Q: The target is an aminotransferase class I/classII large domain-containing protein from Pseudomonas taiwanensis: MIDGPLVTQGIAAEYLASGKLEVHLDKIRQAYGAKCRALSHGLKELVGDAISFHEPAGGMFIWAKLAGGYKAADLLKEAIPRKVIFVPGTGFHAENPDPSTLRLSFAAPSLDDISEGVRRLAKAINAVHATARTN

The starting nanobody, numbered sequentially, is: EVQLVESGGGLVQPGGSLRLSCTTSTSIILFYTMGWYRQAPGKQRELVASITPDGSTDYADSMKGRFTISRDNARNTVFLEMNNLTTEDTAVYYCNAKLTNILGKELDYWGQGTQVTVSS

Co-folded model of the target and the binder:
Amino acid sequence: MIDGPLVTQGIAAEYLASGKLEVHLDKIRQAYGAKCRALSHGLKELVGDAISFHEPAGGMFIWAKLAGGYKAADLLKEAIPRKVIFVPGTGFHAENPDPSTLRLSFAAPSLDDISEGVRRLAKAINAVHATARTN
Amino acid sequence: EVQLVESGGGLVQPGGSLRLSCTTSTSIILFYTMGWYRQAPGKQRELVASITPDGSTDYADSMKGRFTISRDNARNTVFLEMNNLTTEDTAVYYCNAKLTNILGKELDYWGQGTQVTVSS
């Protein structure tokens, strides 16, 4: 298990040093707000109660948890062929890892990519549920 | 709050054209199947056209070749282009947004409608 990477800290410091902070902050706040809302609304509307999450106060990620005891590693197996990748939460917990947690990024992709990604993630979750039903 | 706001209805002569618009929220246009329905006086509401989030379209048989549904995600707007209109196309046209989530819950929203009248 590894705690947060030094790269995240370096990115923030480099941006502050750029001298363009004021103009870029407004654009970043608008872009990240719209992207975060698209991801969170898509999860709520497409996936519903099969996933839970809290919208972040800041940052570039949503932390989510699969309902029903389903594991993020099993979801990842269904997501990768559908061209959706995320980081299972077990890689971030030093103690008592929760195998149902996952980290979803919204900062890099476009709004269209986020919406398509949520649709593909929902299909992957449905596939995980369908496999459990046949067992 | 979910809102679907139609515009672009009105009076048009037979053979004419009209473009309907439905403006909605970003979460609606990105994730819902959007549709246009119509209801003439004394008739049941019927599907005119629908478009999925990924762009797949469906049209009622009588609208084929005359009507086109499209969407503009940047403006949160769905359009219905109507060509070669006849008096049979006179109706209230409704914008609709539908989604069935993975748990089977159905979400279904309707606009207030816009009147289209085709007459000489």

A: All structures and binding outcomes here are computed predictions, not laboratory measurements.

Q: Consider the binder replacements tyrosine 32 to proline and isoleucine 102 to phenylalanine. Tyr32, in CDR1, hydrogen-bonds to target Glu45. Ile102, in CDR3, forms a backbone hydrogen bond with target Leu46 and contacts Val47, Ala50, Ala122 and Ile125. Does binding rise, fall or hold?

A: Predicted binding falls sharply, and no reliable pose emerges. Proline cannot supply tyrosine's hydrogen bond, and phenylalanine may crowd its site, but either could be responsible.

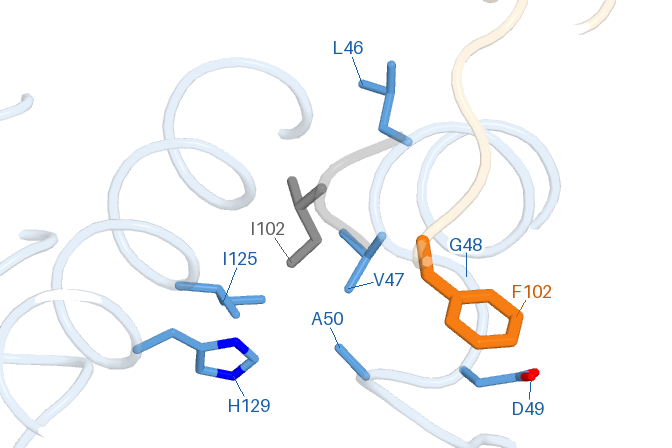
Isoleucine 102 to phenylalanine, overlaid on the earlier pose near target Leu46, Val47 and Ile125, with the old side chain gray, the new orange and the target blue. These views use one predicted model apiece and draw its polar contacts as dashes; only those that persist from model to model count as bonds in the text.

Q: Pro53, in CDR2, rests against target Arg119. Should I prioritize proline 53 to glutamine?

A: There is no particular reason to, as predicted binding is about unchanged. Glutamine also touches Arg119, and contacts elsewhere are both gained and lost, suggesting a tolerant position. The starting sequence remains the working design.

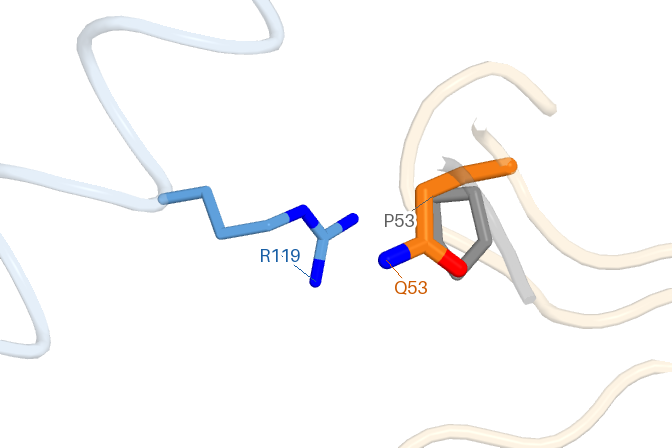
Proline 53 to glutamine, beside target Arg119.

Q: What's the verdict on phenylalanine 31 to isoleucine with isoleucine 102 to proline? Phe31 covers target Ala38, Gly42, Leu46, Ser115 and Val118, while Ile102 bonds to Leu46.

A: Unfavorable: predicted binding is weaker, with no dependable pose. Proline lacks a backbone NH and may disrupt the pairing with Leu46, though its effect isn't isolated.

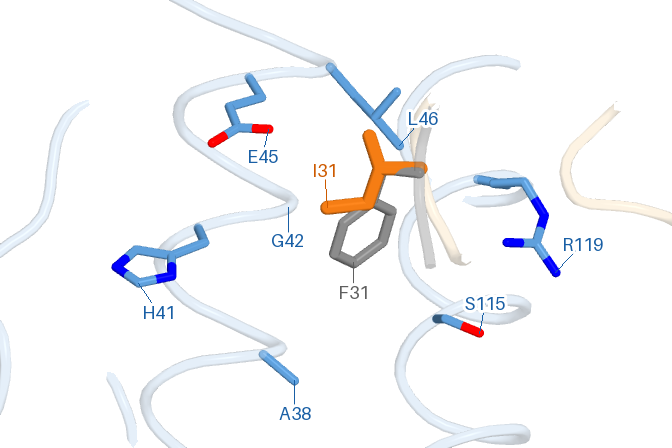
Phenylalanine 31 to isoleucine, overlaid on the earlier pose near target Gly42, Leu46 and Ser115.

Q: Do tyrosine 32 to threonine, leucine 99 to isoleucine and isoleucine 102 to serine improve complementarity? Tyr32 and Leu99 touch target Glu45, and Leu99 and Ile102 touch Leu46.

A: No, modelled binding worsens greatly and the binder's placement is uncertain. Threonine probably cannot reach as far as tyrosine, and serine offers little to a hydrophobic patch, but the three effects can't be separated.

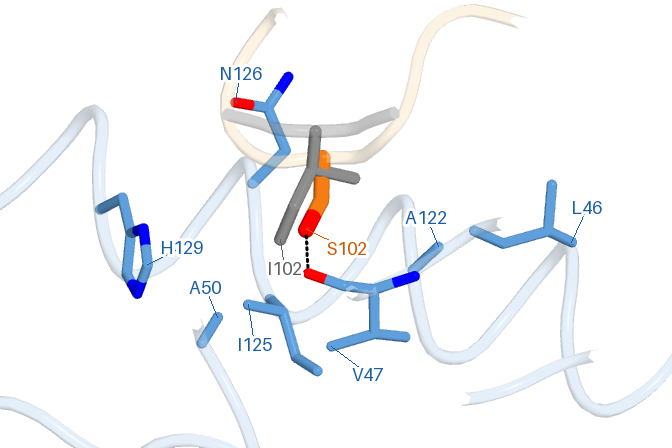
Isoleucine 102 to serine, near target Val47, Ala122 and Ile125.

Q: Leu103 lies against target Asp49 and Ala50. With leucine 103 to isoleucine, does the binder hold on as well?

A: No, it is predicted to hold less well, without a trustworthy pose. The two residues are equal in size, so branching nearer the backbone may fit this target loop poorly.

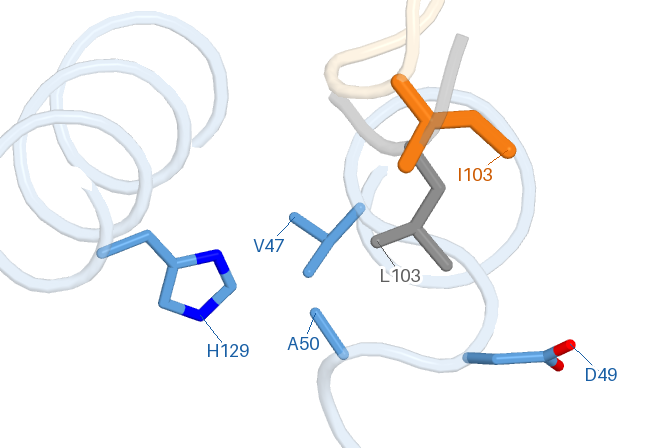
Leucine 103 to isoleucine, near target Asp49 and Ala50.

Q: Is isoleucine 29 to alanine an upgrade? Ile29, in CDR1, has no consistent target contact.

A: No, it's a predicted sideways move and isn't kept. Alanine makes no steady contact either, so this side chain probably matters little, although binder Leu30 gains a backbone hydrogen bond to target Ser115.

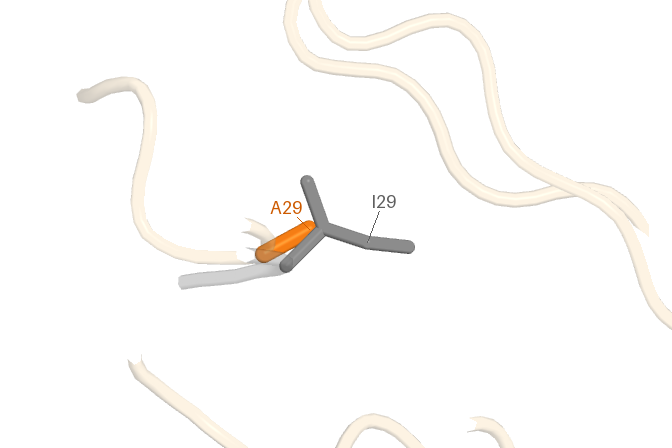
Isoleucine 29 to alanine, with no target residue close enough to show.

Q: Consider leucine 30 to glycine, phenylalanine 31 to valine and proline 53 to valine. Leu30 touches target Ser115 and bonds through its backbone to Arg119, Phe31 covers Leu46 and nearby residues, and Pro53 meets Arg119. What happens to binding?

A: It rises in the prediction, and this becomes the working design. Gly30 only grazes the target, Val31 contacts Leu46 and Arg119, and Val53 stays on Arg119. Binder Thr26, Ser27 and Ile28 gain contacts with target His41, Leu111 and Ala38, respectively. Less bulk may let CDR1 settle against the helices, though no single replacement can claim the gain.

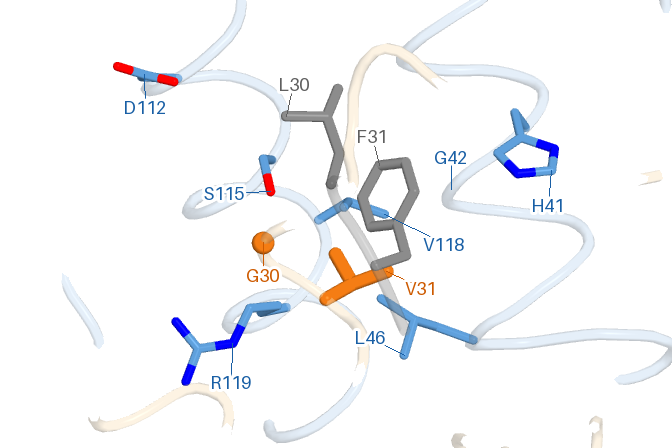
Phenylalanine 31 to valine and leucine 30 to glycine, near target Leu46, Ser115 and Arg119.

Q: Tyr32 now hydrogen-bonds to both target His41 and Glu45. Should I prioritize tyrosine 32 to asparagine?

A: No, predicted binding drops steeply, leaving no credible pose. Asparagine can form hydrogen bonds, so tyrosine's reach and ring surface are probably what count.

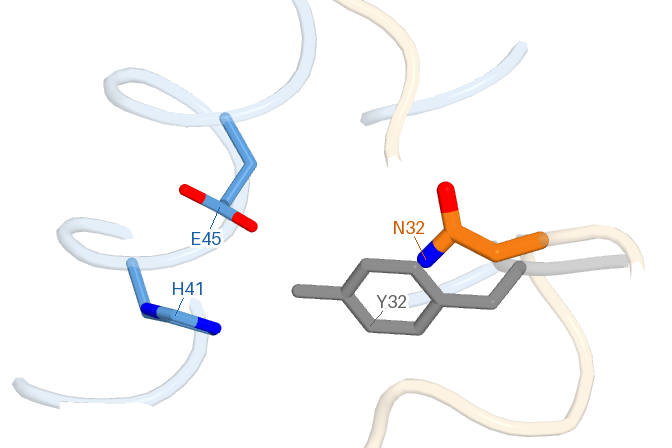
Tyrosine 32 to asparagine, overlaid on the earlier pose beside target His41 and Glu45.

Q: What's the verdict on serine 27 to glycine? Ser27 sits against target Leu111.

A: Favorable: predicted binding is stronger, so the working design takes Gly27. It just brushes target His41, but binder Ile28 gains a backbone hydrogen bond to that histidine and Tyr32 now leans on it. Thr26 loses its bond there, and Val31 leaves Arg119. Glycine's flexibility may help its neighbours fit.

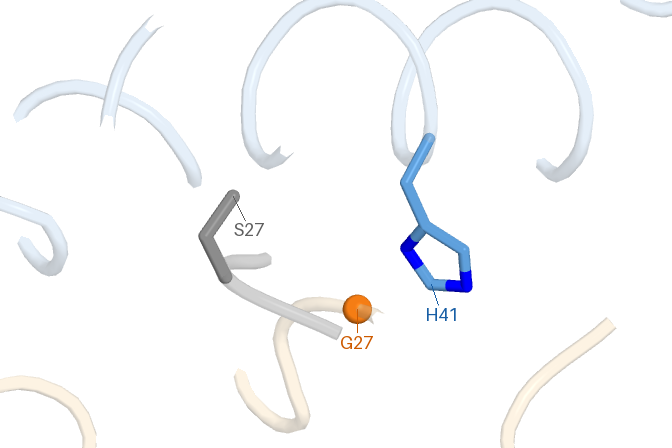
Serine 27 to glycine, near target His41, with the old binder overlaid on the new pose.

Q: In CDR3, Leu99 touches target Glu45 and Leu46, and Tyr109 hydrogen-bonds to Glu45. Do leucine 99 to valine and tyrosine 109 to arginine improve complementarity?

A: Yes, computed binding improves, and both join the working design. Val99 keeps the Leu46 contact, and Arg109 forms a salt bridge with Glu45. Binder Val2 also reaches target His41, and Ile28 reaches Ile114. Pairing opposite charges plausibly helps, though valine may contribute too.

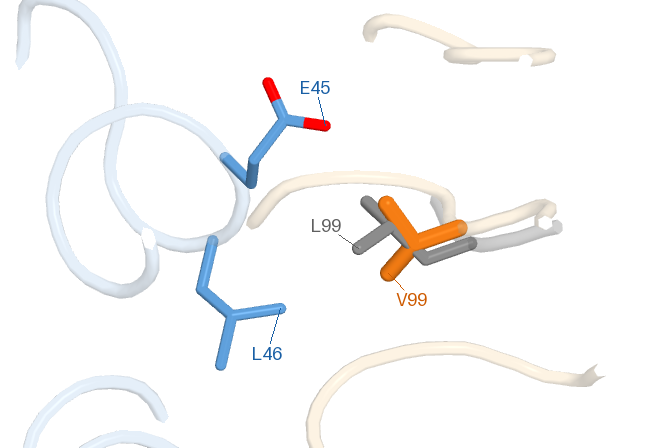
Leucine 99 to valine, beside target Glu45 and Leu46.

Q: Gly30's backbone now bonds to target Arg119, Val53 touches that arginine, and Asn101 touches target Leu46. With glycine 30 to glutamine, valine 53 to tyrosine and asparagine 101 to tyrosine, does the binder hold on as well?

A: No, its predicted hold is far weaker, and no pose is convincing. All three add bulk, so crowding is possible, but its source is unclear.

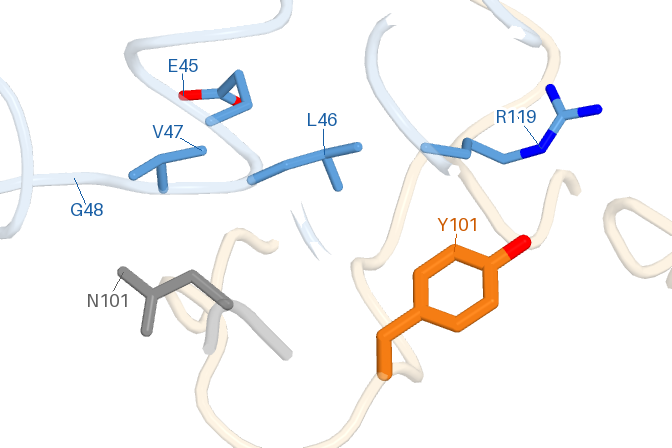
Asparagine 101 to tyrosine, overlaid on the earlier pose near target Glu45, Leu46 and Val47.

Q: Are isoleucine 102 to methionine and leucine 103 to asparagine an upgrade? Ile102 bonds to target Leu46 and contacts Val47, Ala122, Ile125 and Asn126, while Leu103 touches Asp49 and Ala50.

A: No, they are a large predicted downgrade, and the binder adopts a different pose. Met102 lies on target Ser52, Phe53, His54 and Lys65, and Asn103 hydrogen-bonds to His54. The original pair may help hold CDR3 at its usual site.

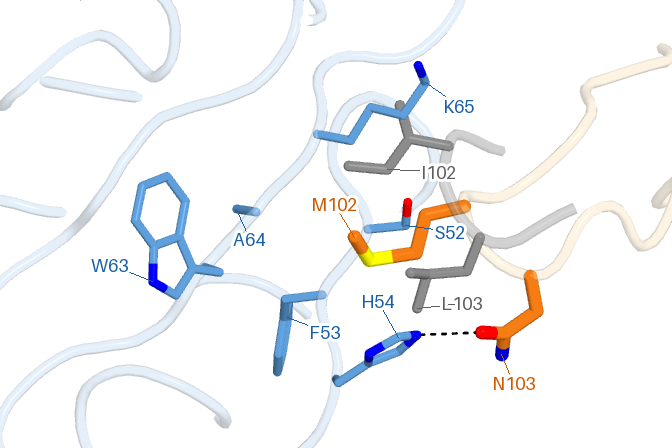
Isoleucine 102 to methionine and leucine 103 to asparagine, near target Ser52, Phe53 and His54, with the old binder overlaid on the new pose.

Q: Consider glycine 30 to glutamine, tyrosine 32 to leucine and leucine 103 to proline. The old residues meet target Arg119, the His41 and Glu45 pair, and the Asp49 and Ala50 pair, respectively. Does binding rise, fall or hold?

A: It falls heavily in the prediction, with no settled pose. Leucine cannot make tyrosine's hydrogen bonds and proline constrains CDR3, but any of the three might contribute.

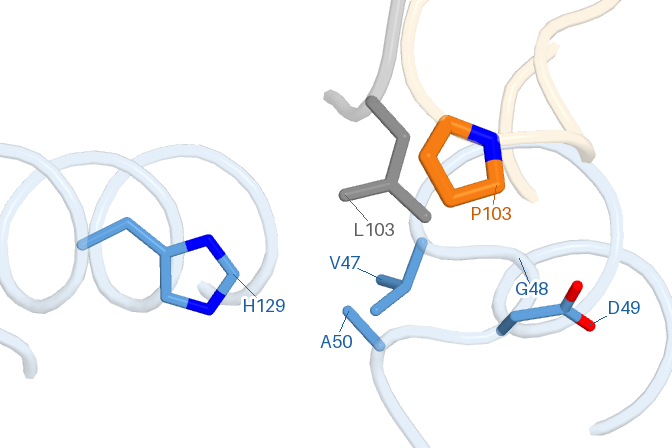
Leucine 103 to proline, overlaid on the earlier pose near target Asp49 and Ala50.

Q: Should I prioritize glycine 27 to serine with leucine 107 to tyrosine? Gly27 skims target His41, and Leu107, in CDR3, touches target Glu45.

A: No, predicted binding falls. Tyr107 still touches Glu45 and Ser27 returns to target Leu111, but binder Ile28 loses Leu111 and Ile114, and Val2 loses His41. That fits the earlier preference for Gly27, although tyrosine may share the blame.

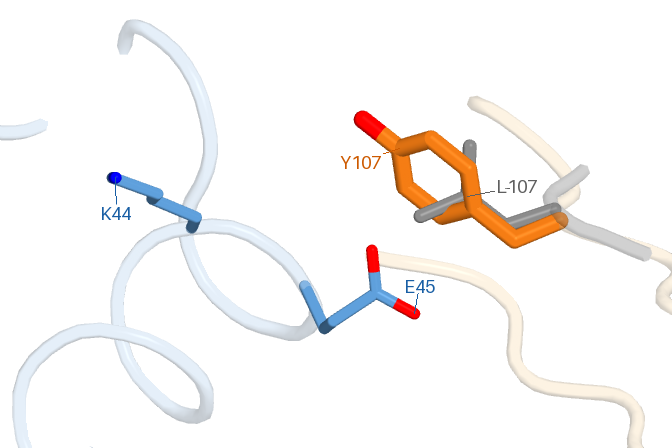
Leucine 107 to tyrosine, beside target Lys44 and Glu45.

Q: What's the verdict on glycine 27 to tryptophan, valine 31 to proline and tyrosine 32 to lysine? Gly27 is near target His41, Val31 contacts Leu46 and Ser115, and Tyr32 bonds to His41 and Glu45.

A: Unfavorable: modelled binding is much weaker, and the pose is unresolved. Lysine could in principle pair with Glu45, but losing the tyrosine ring while adding bulk and rigidity probably disturbs CDR1.

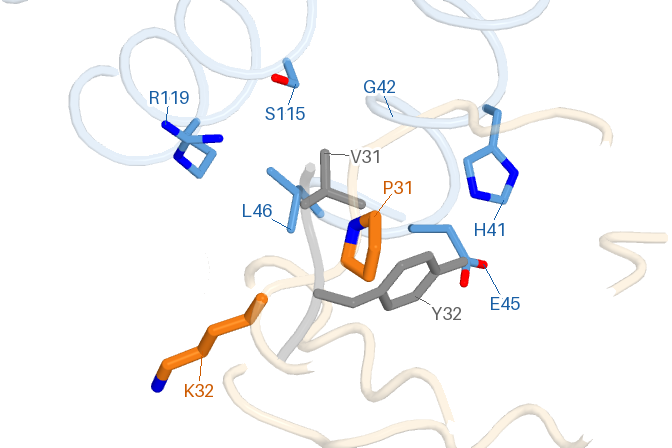
Valine 31 to proline and tyrosine 32 to lysine, overlaid on the earlier pose near target His41, Glu45 and Leu46.

Q: Do glycine 30 to glutamate, isoleucine 102 to methionine and leucine 103 to glutamine improve complementarity? Gly30 bonds to target Arg119, Ile102 sits by Leu46 and Ile125, and Leu103 touches Asp49 and Ala50.

A: No, predicted binding worsens greatly. Glu30 keeps the Arg119 bond and adds one to Ser115, but lies near target Asp112, another negative charge. Met102 preserves isoleucine's contacts, while Gln103 trades leucine's packing for a hydrogen bond to Val47's backbone. Binder Ile28 loses target Leu111, Ile114 and Ser115. Repulsion and lost packing may outweigh the new bonds.

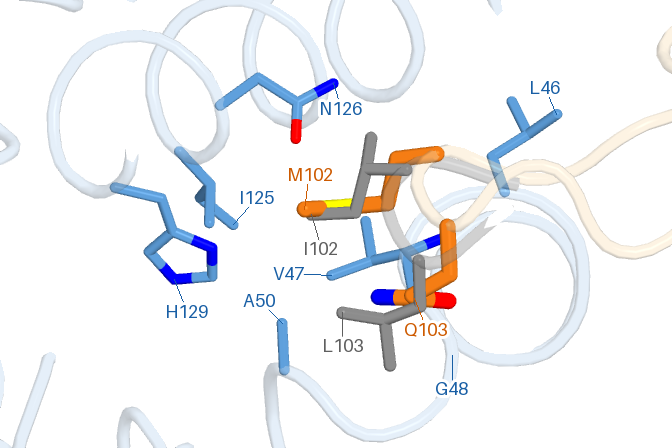
Isoleucine 102 to methionine and leucine 103 to glutamine, near target Val47, Ala50 and Ile125.

Q: Which design is best overall?

A: The working design with Gly27, Gly30, Val31, Val53, Val99 and Arg109. It is predicted to bind far better than the start, with moderate confidence in its interface: EVQLVESGGGLVQPGGSLRLSCTTSTGIIGVYTMGWYRQAPGKQRELVASITVDGSTDYADSMKGRFTISRDNARNTVFLEMNNLTTEDTAVYYCNAKVTNILGKELDRWGQGTQVTVSS

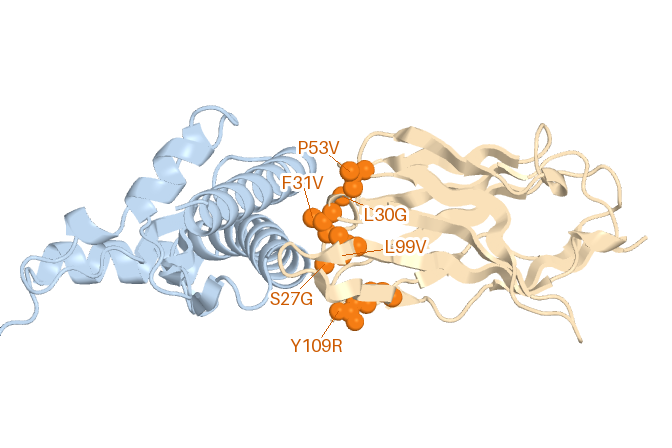
The whole final complex, with the target pale blue, the binder pale orange and side chains that differ from the start as orange spheres.

Q: What does this target want from a binder?

A: The predictions favor Tyr32 bonding to target His41 and Glu45, with positively charged Arg109 also facing Glu45. They favor a compact CDR1, with glycines at 27 and 30, hydrophobic Ile28 against target Ala38, Leu111 and Ile114, and small hydrophobic Val31 joining Val99 on target Leu46. In CDR3, Ile102 supplies backbone pairing with Leu46 and packing on Val47, Ala122 and Ile125, while Leu103 fits Asp49 and Ala50. Binder positions 29 and 53 show some tolerance.

The predictions discourage replacing Tyr32, Ile102 or Leu103, enlarging positions 27 and 30, and placing negative charge near target Asp112. The clearest evidence concerns Gly27, Tyr32 and Leu103, each changed alone, while the other preferences rest on combined replacements or modelled contacts.